Client: The most distinctive residue at this site is the serine of the Asp-Ser-Leu motif, where acyl carrier proteins normally carry their phosphopantetheine arm. My target is a bacterial acyl carrier protein, and my binder is a nanobody, numbered sequentially along its chain.

The target sequence is: METKFLEQFTELLEMEQPVKLNDIFREYENWDSLAYLSVISFVDEEYGIVIPREEFGKMKTVKDIIDYIAANS

The starting design is: QLQLVESGGGLVQPGGSLRLSCAASGFSFYVFGMAWVRQPHGKGLEYIATIQDEGSDIWYSDSVKGRFTISRDNAKNTLYLQMNSLKPEDTAMYYCARLSAYRKRLYIWYKGQGTQVTVSS

Here is the predicted structure of the unmutated complex.
Amino acid sequence: METKFLEQFTELLEMEQPVKLNDIFREYENWDSLAYLSVISFVDEEYGIVIPREEFGKMKTVKDIIDYIAANS
Amino acid sequence: QLQLVESGGGLVQPGGSLRLSCAASGFSFYVFGMAWVRQPHGKGLEYIATIQDEGSDIWYSDSVKGRFTISRDNAKNTLYLQMNSLKPEDTAMYYCARLSAYRKRLYIWYKGQGTQVTVSS
């Protein structure tokens, strides 16, 4: 799950380098409201999990997103 | 069952106003960005306004900026479009749409059945 998610997340945000678990995603230079919508939409479409904005606001790292998915699967 | 039901369309004279509503059900409305899109008869879809989940990050096409106002009421699961200073070229079927994105490109995830707006003397 983690390896595949990291590859998908890299593609989803069109990152120039592979994303890492401990990356703080809001510090990505290309992070914006469209990146946010892409992530929310991806998690809903791939995992059937809707992340409320309040819950997403508590997440800092890419691993936090993965952990949320695992806890809500 | 996911549903978007538009209402409030009709026949109006040039310079008039209409307010469209879209009732959403079957999904967590407050989480998703929404749009109004329109389709004049025999033509393609045109995005006219978008709004993000908390009512911020609003965009308007140049064709409607200053005349139309998009808003949402997340407590009522309802999207609105206030249309002022209507012109004949605004004649179209108007659709409420739930947005999605991939690789930072917007897509229409689901589009309602539409409500007809006709602006004519």

Consultant: All the structures and outcomes here are predictions from a model, and none has been checked by experiment. Each mutant is compared with the reference, meaning the best design so far.

Client: What does p.Lys104Tyr do to the starting binder?

Consultant: The start has no reliable placement on the target, so Lys104 has no partners I can name. The mutant ranks about level, and the reference stays. Trading a positive charge for an aromatic ring leaves the placement uncertain.

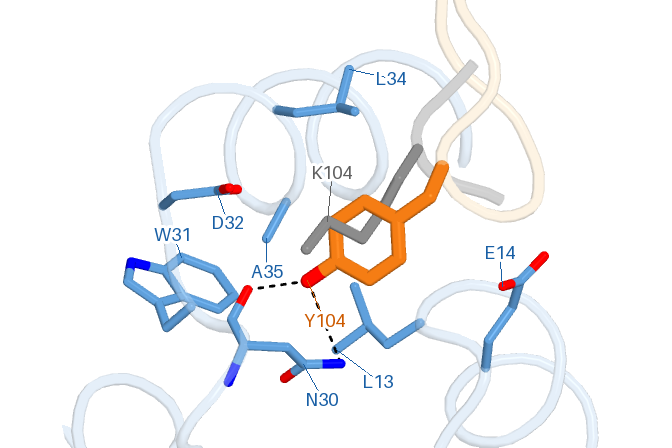
Close-up of p.Lys104Tyr, with the old side chain gray, the new one orange, and target residues including Asn30, Asp32 and Leu34 blue. In every panel, a dashed line is a polar contact in that particular model; some don't hold up in repeat predictions, and the text doesn't count them.

Client: And a shorter, neutral amide there, p.Lys104Asn?

Consultant: That ranks lower. Neither design docks convincingly, so contacts cannot explain the difference.

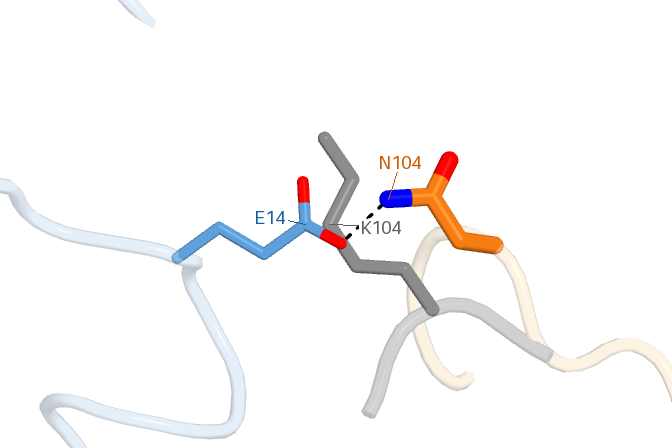
The p.Lys104Asn substitution with target Glu14, the old binder laid onto the new pose.

Client: What about p.Tyr102Asp?

Consultant: The partners of binder Tyr102 are also unknown, and the mutant ranks lower. A small acid replaces a large ring, but I cannot tell which property matters.

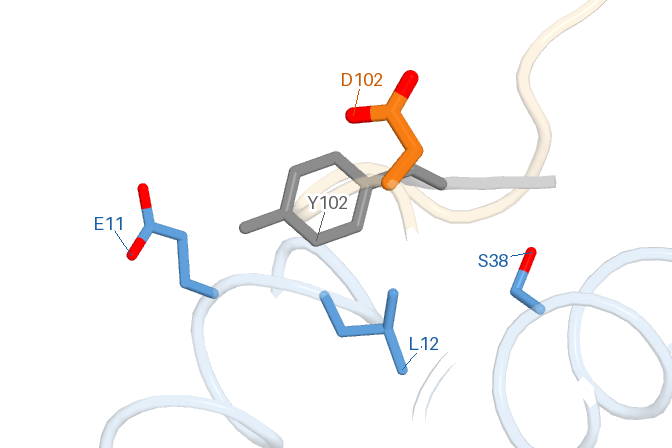
Close-up of p.Tyr102Asp with target Glu11, Leu12 and Ser38.

Client: How does p.Arg98Tyr fare?

Consultant: Binder Arg98 has no dependable contacts to describe, and with tyrosine the design ranks lower. A positive charge is gone, and the pose remains unsettled.

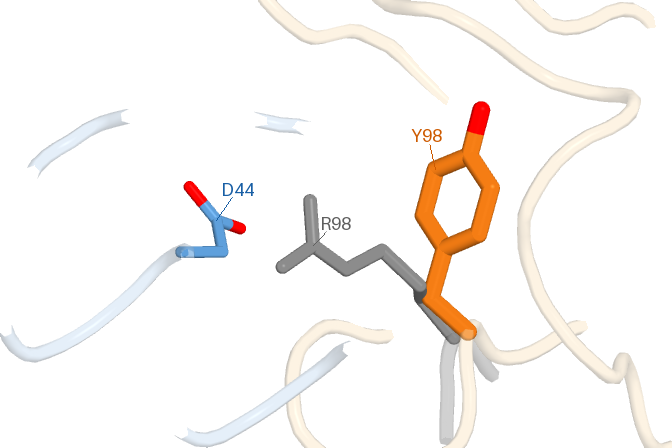
Close-up of p.Arg98Tyr with target Asp44.

Client: Back at the binder's Tyr102, what about p.Tyr102Met?

Consultant: It also ranks lower. Neither an acid nor a flexible hydrophobic chain matches tyrosine, which hints that the ring is useful, though there is no trustworthy pose to support that.

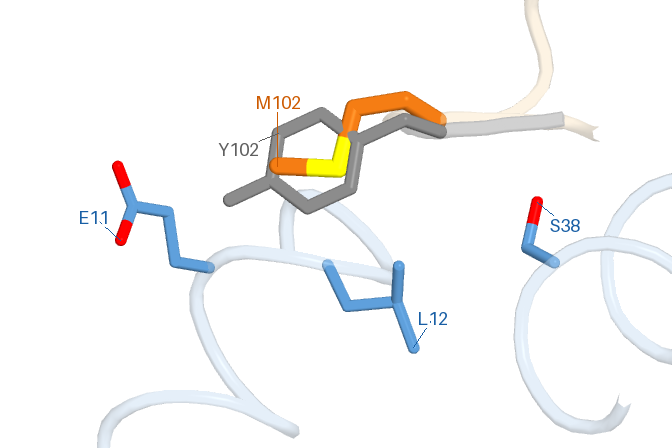
The p.Tyr102Met substitution with target Glu11, Leu12 and Ser38.

Client: And p.Arg98Gln, which drops the charge but stays polar?

Consultant: The ranking is essentially unchanged, so the start remains the reference. With docking still uncertain, this says little about what the arginine does in a formed interface.

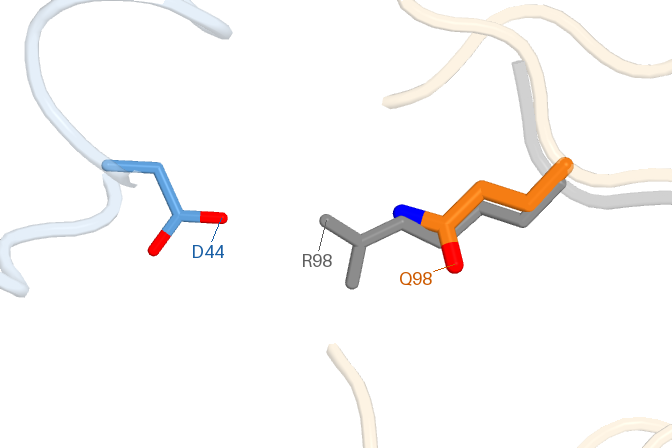
The p.Arg98Gln substitution with target Asp44.

Client: What happens with a branched hydrophobic residue, p.Lys104Ile?

Consultant: This mutant ranks lower. It finds no clear position on the target either, so the cause stays open.

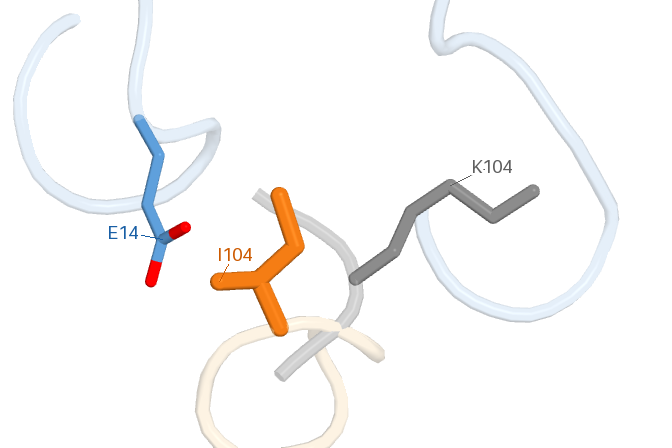
Close-up of p.Lys104Ile with target Glu14, the old binder laid onto the new pose.

Client: What about p.Tyr30Asp, in the binder's first recognition loop?

Consultant: Tyr30 has no assignable partners. The mutant ranks far higher and becomes the reference. There is now a credible pose, in which Asp30 makes a backbone hydrogen bond to target Arg53. An acid may suit the surroundings of that arginine, or removing the bulky ring may let the loop settle. No salt bridge appears between the two, so the charge explanation is tentative.

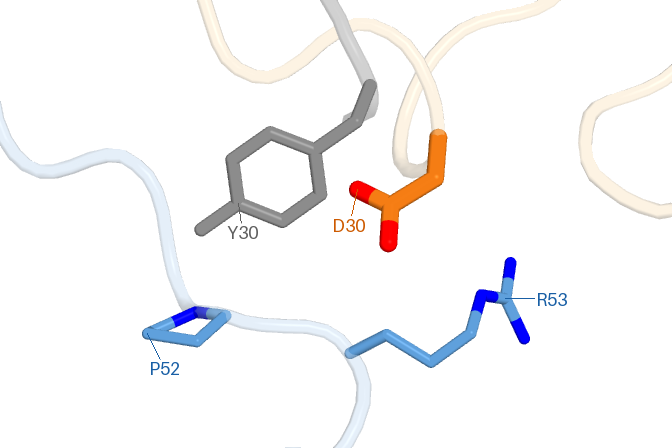
Close-up of p.Tyr30Asp with target Pro52 and Arg53.

Client: With Asp30 in place, what does p.Arg103Lys do?

Consultant: Arg103, in the binder's third loop, forms a salt bridge with target Glu11, shares a backbone-to-backbone hydrogen bond with Leu12, and rests against Leu12 and Glu14. Lysine ranks higher and is carried forward. It keeps all those interactions and also lies against Glu11. The slimmer side chain probably fits this acidic patch more closely while supplying the same charge.

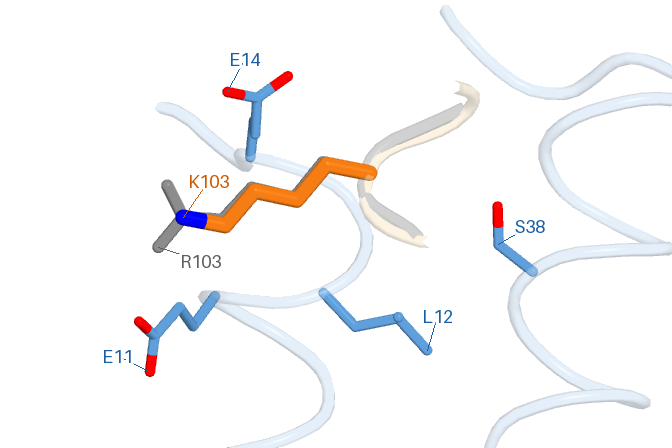
The p.Arg103Lys substitution with target Glu11, Leu12, Glu14 and Ser38.

Client: How does p.Lys104Tyr behave on this reference?

Consultant: Binder Lys104 now has a defined role. It forms a salt bridge with target Asp32, hydrogen bonds to the backbone of Asn30, lies along Leu34 and Ala35, and makes a backbone hydrogen bond to Ser38. Here the mutant ranks far lower, and its pose becomes unreliable. Tyrosine presumably cannot replace the charged tip. The same substitution is neutral in the starting design, perhaps because that design has no settled interface to lose.

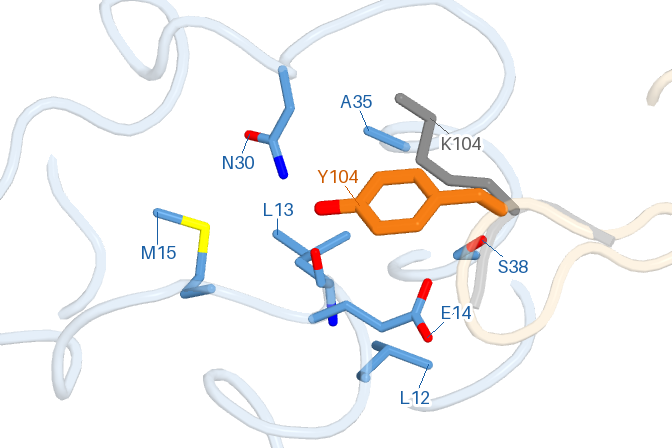
The p.Lys104Tyr mutant laid onto the earlier design's pose, with target residues including Asn30, Ala35 and Ser38.

Client: What about p.Val31Thr?

Consultant: Binder Val31 nestles against target Ile40, Pro52 and Arg53. Threonine ranks lower. It keeps Ile40 and gains a backbone hydrogen bond to Tyr36, but loses Pro52 and Arg53. The two side chains are similar in shape, so the likely cost is putting a hydroxyl where the target prefers a methyl group.

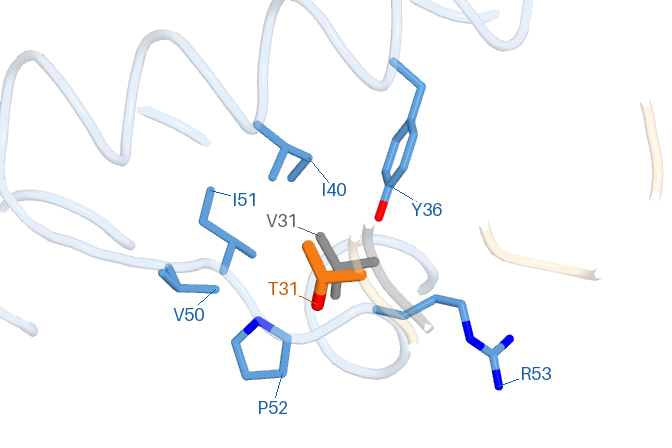
Close-up of p.Val31Thr with target residues including Tyr36, Ile40, Pro52 and Arg53.

Client: And p.Ser100Thr?

Consultant: Binder Ser100 only grazes target Leu37, Ser41 and Glu45. The mutant ranks far lower. Thr100 hydrogen bonds to Ser41 and Glu45, but binder Ala101 loses its backbone hydrogen bond to Ser41, and binder Tyr107 loses its bond to Glu45. The branched residue seems to take over its neighbours' partners and disturb the loop. A new hydrogen bond has to be weighed against those it displaces.

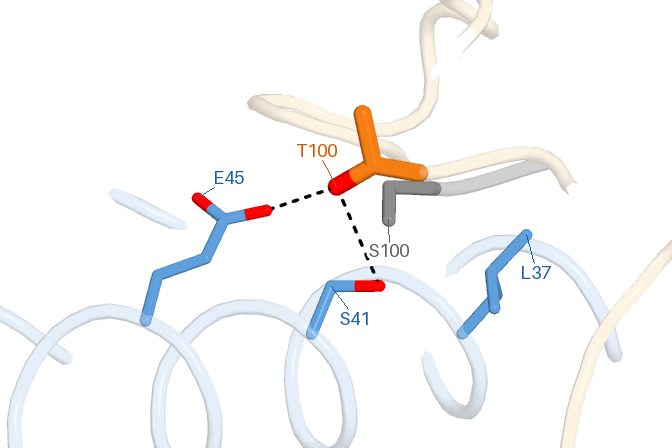
The p.Ser100Thr substitution with target Leu37, Ser41 and Glu45.

Client: What does p.Lys104Leu do?

Consultant: It removes the amine that reaches target Asp32 and the Asn30 backbone, and the design ranks far lower. Leucine still touches target Leu34 and Ala35 and adds Leu13, but the polar links disappear. Binder Gln52 also loses contact with target Ser33, and binder Lys103 no longer leans on Leu12. Hydrophobic contact apparently covers only part of this lysine's job.

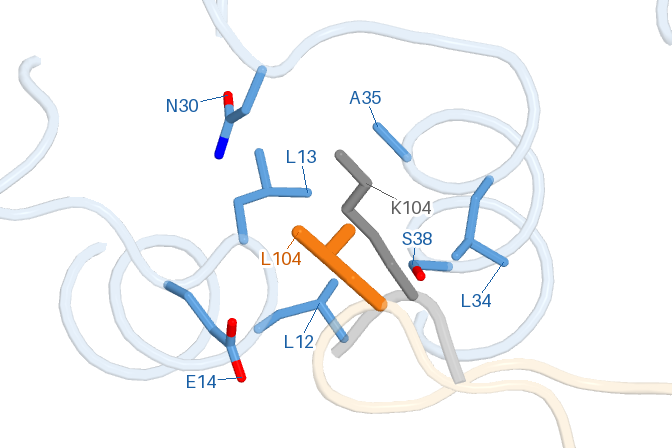
Close-up of p.Lys104Leu with target residues including Leu13, Asn30, Leu34 and Ala35.

Client: How about p.Phe32Pro?

Consultant: Binder Phe32 sits against target Ile40 and Val50. With proline, the ranking is far lower. Pro32 makes no lasting contact, binder Val31 comes away from Ile40 and Arg53, and binder Gln52 leaves Ser33. Losing the ring probably uncovers the hydrophobic patch, and proline's constrained backbone may also reshape the loop. This mutant cannot separate those effects.

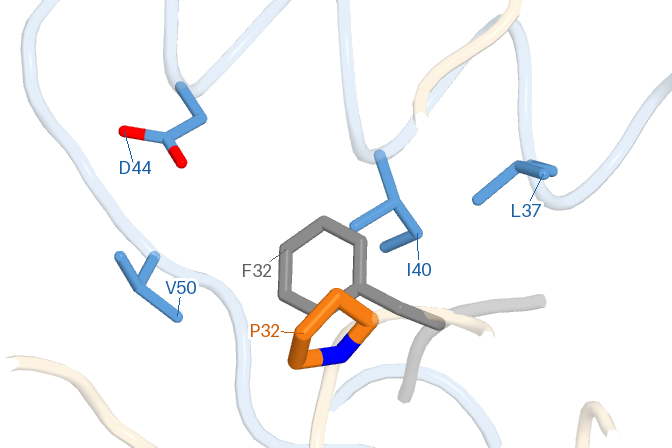
The p.Phe32Pro substitution with target Leu37, Ile40, Asp44 and Val50.

Client: In the binder's second loop, what about p.Gln52Ile?

Consultant: Gln52 touches target Ser33, the serine of the motif. Isoleucine ranks higher, so it joins the reference. It keeps Ser33 and extends to Leu34, although binder Val31 gives up its contact with Arg53. A nonpolar side chain is probably a better neighbour for that leucine than an amide is.

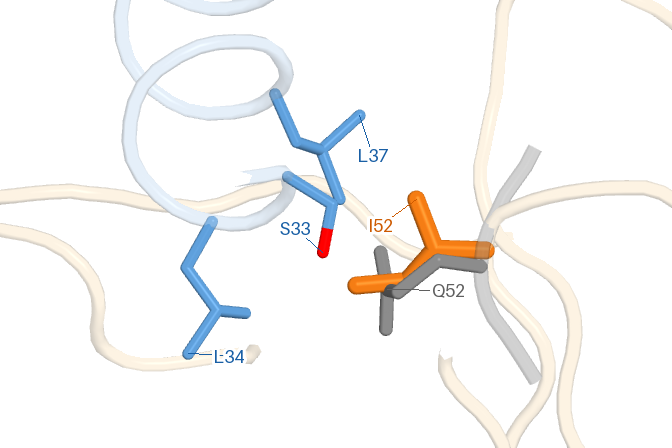
Close-up of p.Gln52Ile with target Ser33, Leu34 and Leu37.

Client: What happens with p.Ala101His?

Consultant: Binder Ala101 tucks against target Leu37 and Ser38 and makes a backbone hydrogen bond to Ser41. Histidine ranks far lower. It touches Leu34 and Leu37 and hydrogen bonds to Ser38 and the Leu34 backbone, while binder Ser100 gains a bond to Glu45. However, binder Lys104 loses both Asn30 and Asp32, and Lys103 stops pressing against Leu12. The larger ring likely pushes the loop away from more valuable anchors.

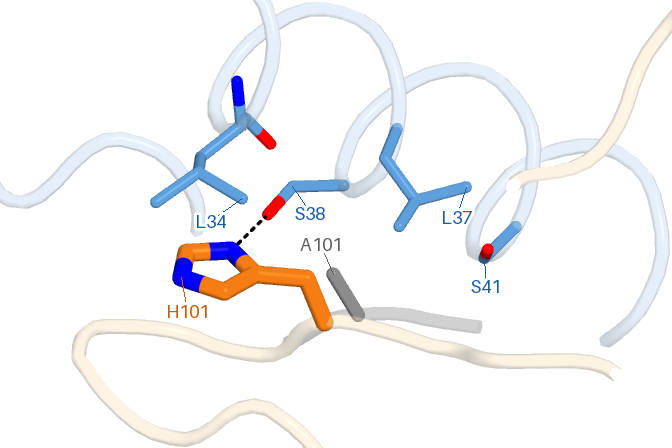
The p.Ala101His substitution with target Leu34, Leu37, Ser38 and Ser41.

Client: And p.Lys104Asp?

Consultant: In the reference, Lys104 still pairs with target Asp32 and contacts Asn30, Leu34, Ala35 and Ser38. Reversing its charge gives a mutant that ranks far lower. Asp104 keeps none of those interactions and sits near target Glu14. Repulsion between the acids probably adds to the cost of losing the lysine's reach and salt bridge.

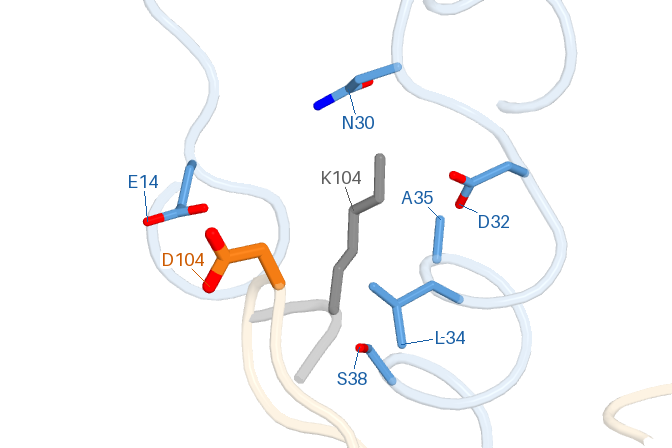
Close-up of p.Lys104Asp with target residues including Glu14, Asn30 and Asp32.

Client: Which design ranks highest overall?

Consultant: The one carrying p.Tyr30Asp + p.Gln52Ile + p.Arg103Lys. It ranks far higher than the start, and its interface is predicted with confidence. The largest step comes from Asp30.

Its sequence is: QLQLVESGGGLVQPGGSLRLSCAASGFSFDVFGMAWVRQPHGKGLEYIATIIDEGSDIWYSDSVKGRFTISRDNAKNTLYLQMNSLKPEDTAMYYCARLSAYKKRLYIWYKGQGTQVTVSS

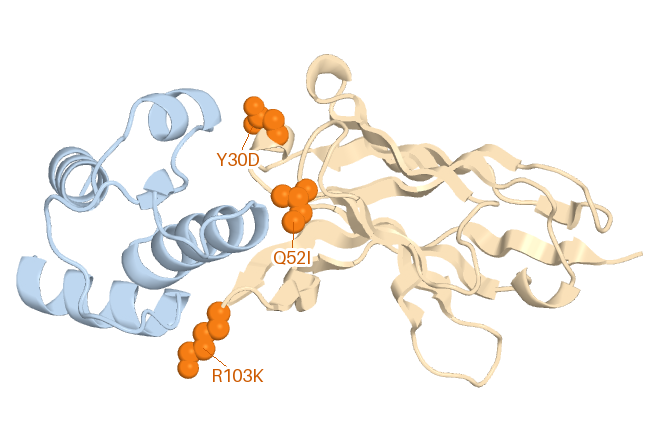
The whole final complex, with the target pale blue, the binder pale orange, and side chains that differ from the start as orange spheres.

Client: So what does this target want from a binder?

Consultant: The predictions favor positive charges facing its acidic residues. Binder Lys104 reaches target Asp32 and the Asn30 backbone, and once the interface is defined, tyrosine, leucine and aspartate all rank far lower there. At binder position 103, lysine is preferred to arginine beside target Glu11. Binder Arg98 pairs with target Asp44 in the final model, though its substitutions come only from uncertain poses and do not establish a need for that charge.

They also favor nonpolar side chains over the hydrophobic patches: binder Val31 and Phe32 against target Ile40 and Val50, and binder Ile52 against Ser33 and Leu34. At binder position 30, next to target Arg53, aspartate is much preferred to tyrosine. Binder Tyr102, which rests on target Leu12 in the final model, looks worth keeping, on weaker evidence.

Binder positions 100 and 101 do best as small residues, serine and alanine, where the loop meets the target helix around Leu37 and Ser41. The predictions argue against extra bulk there, even when it adds hydrogen bonds, and against threonine at binder position 31, proline at 32, or any substitution that pulls Lys104 away from its partners.